The starting design is a 75-residue helical minibinder modelled against a bacterial VRR-NUC domain-containing protein. Its third and fourth helices lie across the target's N-terminal helix and C-terminal stretch.

Target: MASQKHQFIVGLVIKKIRQAGYEITAVDGKYPGLLGDKLPTPPTVLRHRPDVVGINEAGQVCIGEAKTEEDAFSKRTIEQIDDFSMLELNGFLCELTIGVPADIKTAFVSLLRSYGFISRKNINVFYVPSEIISDKTTKF

Starting binder: NERARRIVEELRRRSRNGYITEDEFLDILREYGVPEELVERFRKFFEKMDFDTKNGRYSIDDVVTVILIYFELQQ

Predicted complex (target, then binder):
């Protein structure tokens, strides 16, 4: 399921989570320039395998997810958001960071609102413009 | 990827206080053989992406991250 677009967004999710003070402990994919070492694939958490897992010095966990237009509105996505944003580990509510294509932002915000996710302060969403993440990128 | 590594090294060398101007960033891409079509797509991406800027300059960490992801996924 790992299109180049999905993998590109996962890379940006890694960056966002690290900027928030977490060390990446598991990732679905290889990011040698960003992470250097091969990290394990994340385990299944509740019902779903996350794309990225990180932990900070306090022991709080952050979960990262990348979405594409193909899966952003699926039942799986709703389950992932609900599961990961309600999870408590090590005495902390987990943070959830989601990267989403910018061209579906309005619809994705509507989805979050319709399921009551907008009120969950531990859900962080960022939007990724499409200019360089096409599956048909020019190679040189 | 050797080209990506050289681009990243040059980006860091030409940055000032952890920031680089748009013009210098795009010029480096051109100097390392990135086609103008792709350079323009990078320009638009950074214009639209919600990255932190300082006096119209981009953080070198943001630029380097995008370059590494993009070129390493092209292999």

The structures and binding effects here are all computational predictions and may be mistaken.

On helix 3, binder F45 rests against target F8, V128, P129 and I132, with F42 also on I132. Binder R41, K44 and K48 surround target E131. On helix 4, binder I69 meets target F8, G11, L12 and L34, D62 pairs with target K15, and E72 reaches the target's P32–G33 turn. Several other binder residues gather around target F140.

The first variant combines E37→L, F42→K and E72→T, and it ranks far lower than the start. Binder K42 leaves target I132 for F140, and T72 keeps P32 but loses the hydrogen bond to the G33 backbone. L37 makes no lasting contact. Either loss could matter.

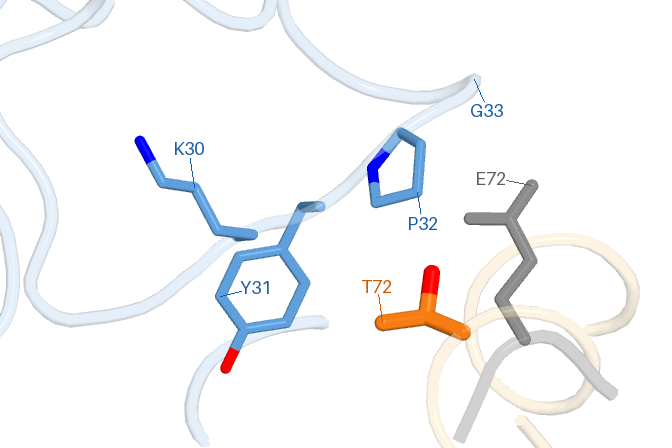
E72→T beside target K30, Y31, P32 and G33, with the old side chain gray, the new one orange and target residues blue. Here and below, any dashes link polar atoms that lie close in one sampled model; the text goes by what most predictions agree on, which may be fewer bonds.

R41→M with F45→Q is computed to be strongly unfavorable. No reliable pose emerges, so the new contacts are unknown. The pair removes an arginine that hydrogen-bonded to target T138 and puts a polar amide where a ring covered four nonpolar target residues.

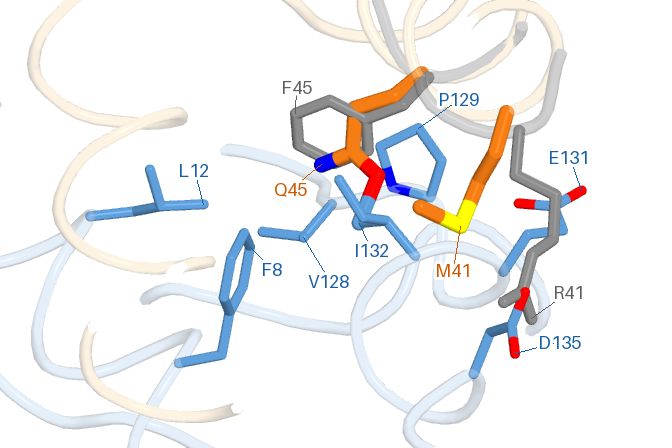
F45→Q and R41→M near target F8, V128, P129, E131 and I132.

F42→H plus L68→N underperforms badly in silico. Binder H42 still touches target I132, while N68 only grazes G33, and binder R41 and Y70 lose their hydrogen bonds to target T138. Both substitutions make a greasy side chain polar, which plausibly weakens the packing.

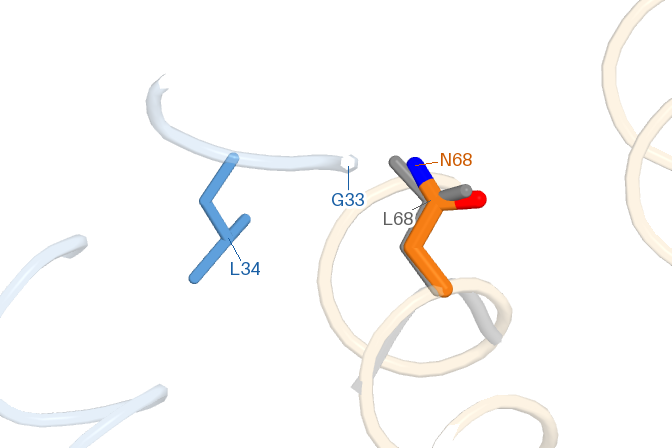
L68→N beside target G33 and L34.

Y70→W with E72→D ranks higher and becomes the current lead. Binder W70 lies on target F140, giving up the tyrosine's contacts with I132, T137 and T138. D72 packs against target Y31, P32 and G33 and hydrogen-bonds to the backbone of both G33 and L34, where glutamate reached only G33. The shorter acid seems to fit this turn well, though the tryptophan may share the credit.

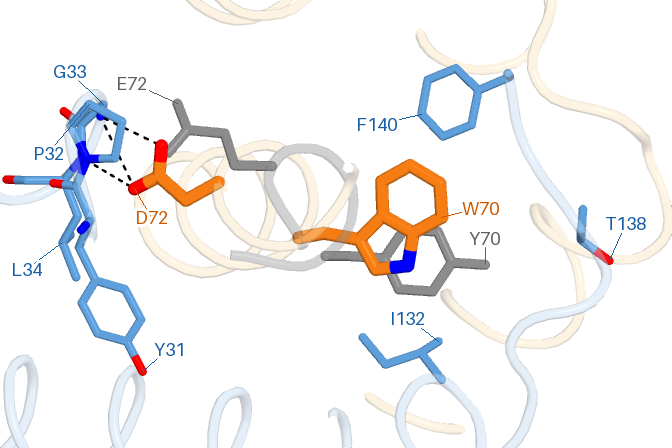
E72→D and Y70→W with target Y31, P32, G33, L34, I132 and F140.

Adding R41→E, L68→V and Q74→E leaves the ranking about level, so the set is predicted to be tolerated but is not kept. Binder E41 still packs on target E131 and trades the arginine's hydrogen bonds for one to the I132 backbone. V68 covers target G33 and L34 as leucine did, and E74 stays marginal. A positive charge at 41 appears dispensable.

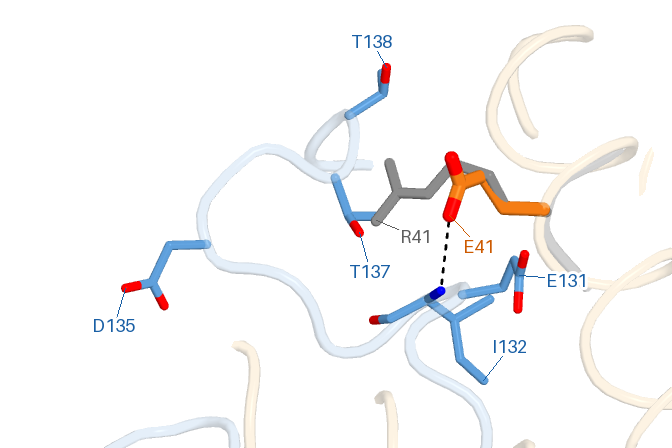
R41→E among target E131, I132, D135, T137 and T138.

D62→E, V66→F and L68→I together are predicted to be very damaging. Binder F66 gains target F8, G11, L12 and L34, the very patch that binder I69 occupies, and I69 loses L12. E62 keeps the salt bridge to target K15 but drops the hydrogen bond to Q19, while I68 disengages. The new ring may be crowding helix 4 out of position.

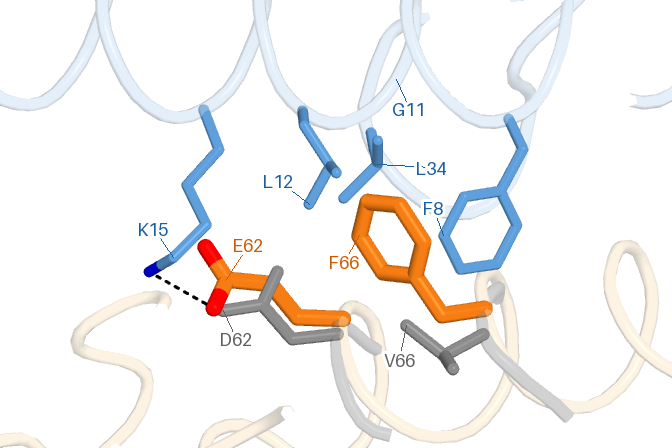
D62→E and V66→F by target F8, G11, L12, K15 and L34, with the old binder overlaid on the new pose.

R41→V with L73→Y ranks lower than the current lead. Binder V41 touches target E131 and I132 without the arginine's hydrogen bonds. Y73 adds target Y31 and bonds to the K30 backbone, but the backbone bond to Q4 goes, and binder F45 slips off target F8. The larger residue at 73 may shift the fit.

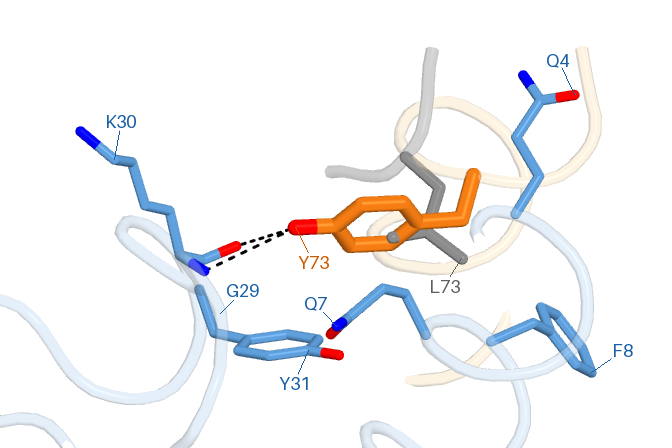
L73→Y near target Q4, Q7, F8, K30 and Y31.

The pair I7→V and F45→N is computed to be highly unfavorable. Binder position 7 hardly touched the target to begin with. N45 keeps target P129 and I132 but no longer reaches F8, so a small polar residue in this nonpolar hollow is the likelier cause. A new salt bridge from binder D50 to target K16 does not make up the difference.

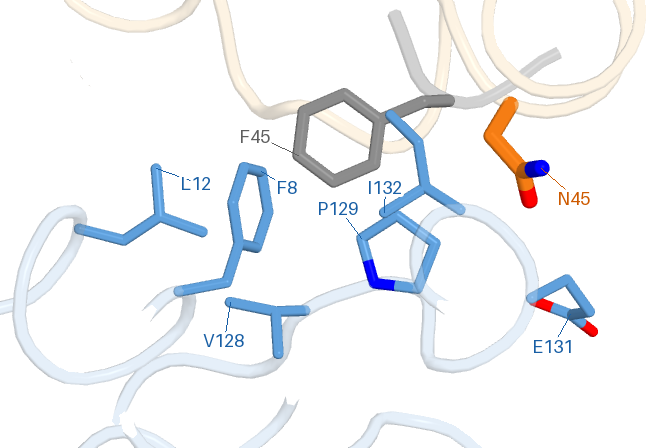
F45→N with target F8, L12, V128, P129 and I132.

With F51→K, D72→E and L73→K, the design underperforms in silico. Binder K51 leaves target K15, perhaps through charge repulsion. E72 loses the bond to the target's L34 backbone, consistent with aspartate being the better length. K73 hydrogen-bonds to target Q7 and the K30 backbone but gives up F8.

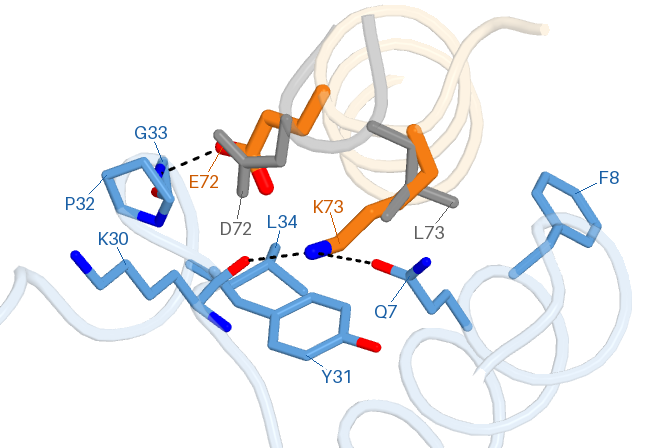
D72→E and L73→K beside target Q7, F8 and K30 through L34.

Y32→W, F45→Q and D72→F rank far lower, and the binder finds no dependable pose. Binder Y32 was only brushing target F140. The other substitutions remove the ring over target F8 and I132 and the acid that bonds to the G33–L34 backbone, and either could be costly.

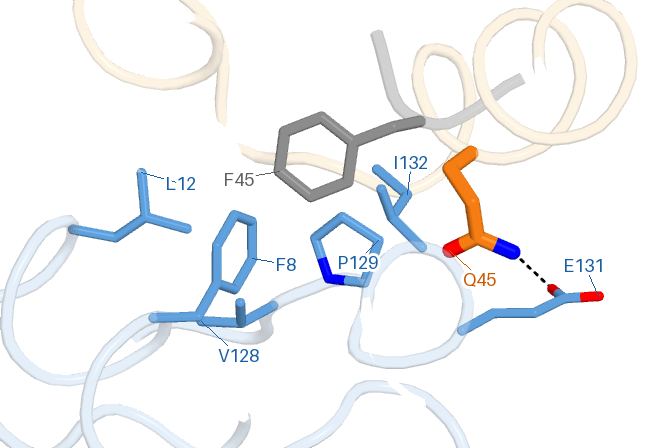
F45→Q against target F8, L12, V128, P129 and I132.

G33→A in a binder loop, together with F45→Y, is predicted to be very harmful. Binder A33 has no stable contact, and Y45 keeps target P129 and I132 but exchanges F8 for L12. The hydroxyl may suit this hollow poorly, or alanine may strain a loop that needs glycine. This variant cannot separate the two.

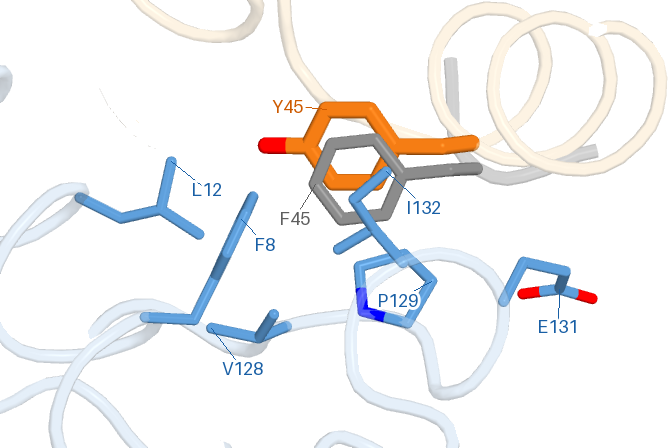
F45→Y amid target F8, L12, P129, E131 and I132.

V34→I, F51→L and L73→T outperform the current lead in silico, and all three are carried forward. Binder I34 stays on target F140, and L51 only skims K15. T73 keeps target Q7 and F8 and adds Y31. Its backbone bond to target Q4 disappears, but binder Q74 now bonds to the Q4 backbone, while W70 gains target F8 and a bond to the I132 backbone. A smaller residue at 73 may let the helix end settle, though no substitution is isolated.

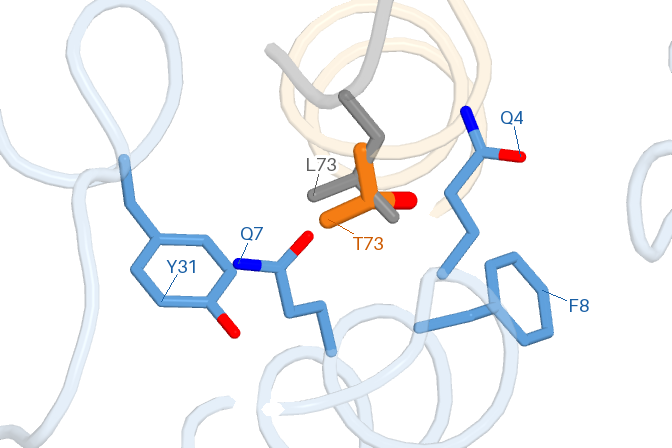
L73→T next to target Q4, Q7, F8 and Y31.

R41→Y with F71→R ranks far below this new lead. Binder Y41 barely reaches target F8 and E131, and both F42 and W70 lose interactions with target I132. Position 71 has no steady target contact either way, so any effect of the arginine is probably indirect, perhaps through the binder's fold.

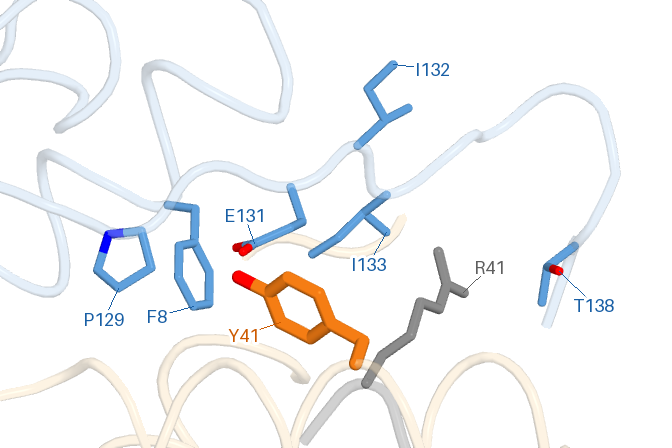
R41→Y near target F8, P129, E131, I132 and T138.

D62→L and I69→N are predicted to be severely damaging as a pair. Binder L62 still touches target K15 but can form neither the salt bridge nor the hydrogen bond to Q19. N69 bonds to the target's F8 backbone yet loses L12 and L34. Each site seems to have received the opposite of the chemistry it suits.

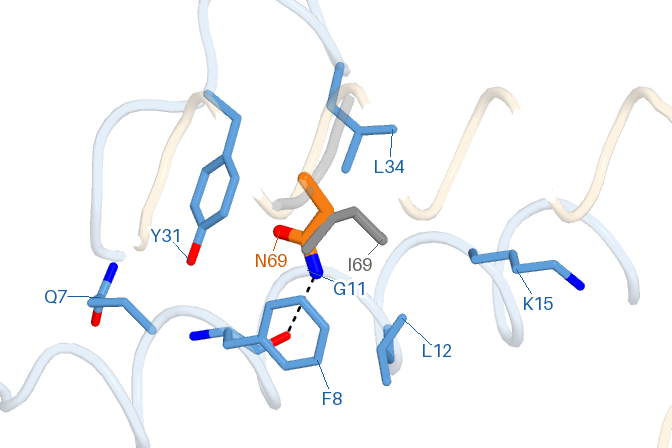
I69→N facing target F8, G11, L12, K15 and L34.

I28→V plus T65→S is predicted to be harmless, with no real gain, and the current lead stays. Binder position 28 is off the interface, and S65 meets target K15 just as threonine did, so the methyl group seems to add little.

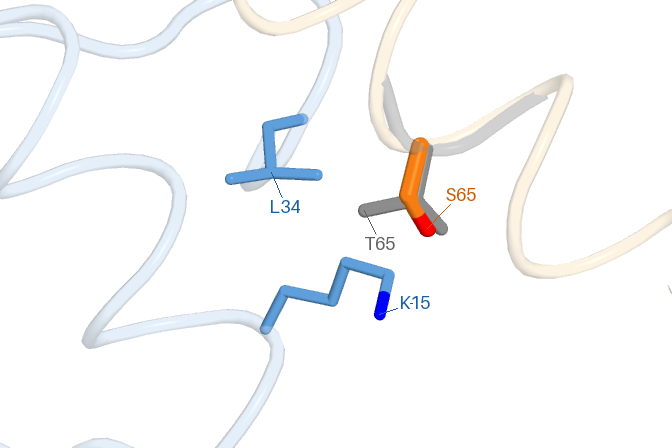
T65→S beside target K15 and L34.

F42→L with K48→L underperforms by a wide margin in silico. Binder L42 no longer holds target I132, and L48 keeps P129 but forfeits the salt bridge with E131. Binder W70 also loses its bond to the target's I132 backbone, suggesting that this whole edge loosens.

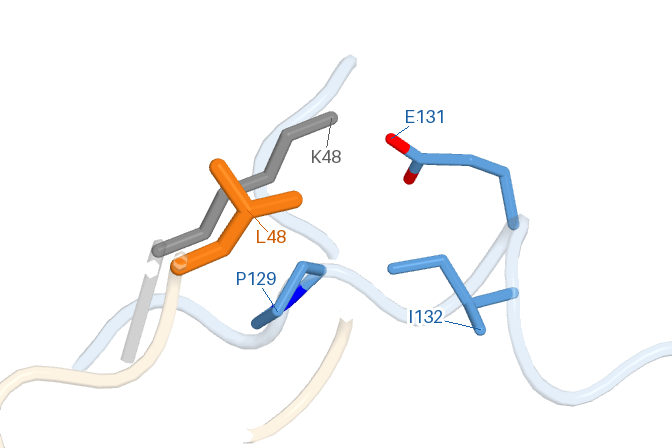
K48→L by target P129, E131 and I132.

F45→K with D72→S is computed to be deeply unfavorable, and no trustworthy pose results. Lysine would bring a charge to the nonpolar surface of target F8, P129 and I132, while serine is probably too short to replace the aspartate's backbone bonds.

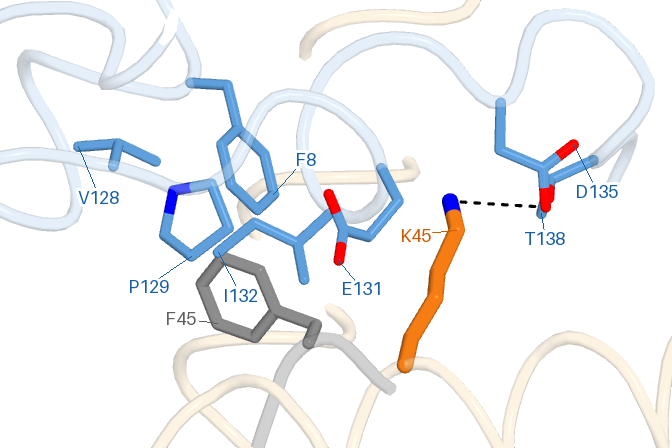
F45→K near target F8, V128, P129, E131 and I132.

The best design overall carries V34→I, F51→L, Y70→W, E72→D and L73→T. It ranks far higher than the start and has a confidently predicted interface.

Final binder: NERARRIVEELRRRSRNGYITEDEFLDILREYGIPEELVERFRKFFEKMDLDTKNGRYSIDDVVTVILIWFDTQQ

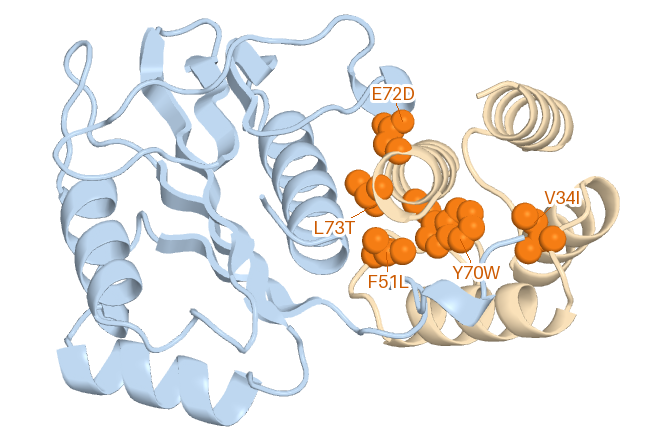
The whole final complex, with the target pale blue, the binder pale orange and the side chains that differ from the start as orange spheres.

For this target, the predictions favor a nonpolar center over target F8, L12, P129 and I132, supplied by binder F45, F42 and I69. Every variant that replaced one of these ranked far lower, even with tyrosine at 45, although each also carried other substitutions. Binder W70 extends that center across target F8, I132 and F140, and I34, P35 and L38 also cover F140.

Around the rim, the predictions favor well-placed polar groups: binder D72 on the target's G33–L34 backbone, D62 on target K15 and Q19, and K48 on target E131. A compact threonine at binder 73 appears preferable to tyrosine or lysine. There is some room for change, with glutamate tolerated at 41 and 74, serine at 65 and valine at 68. The predictions argue against polar or charged residues in the center, a bulky ring at 66, and nonpolar replacements for the salt-bridging residues at 48 and 62.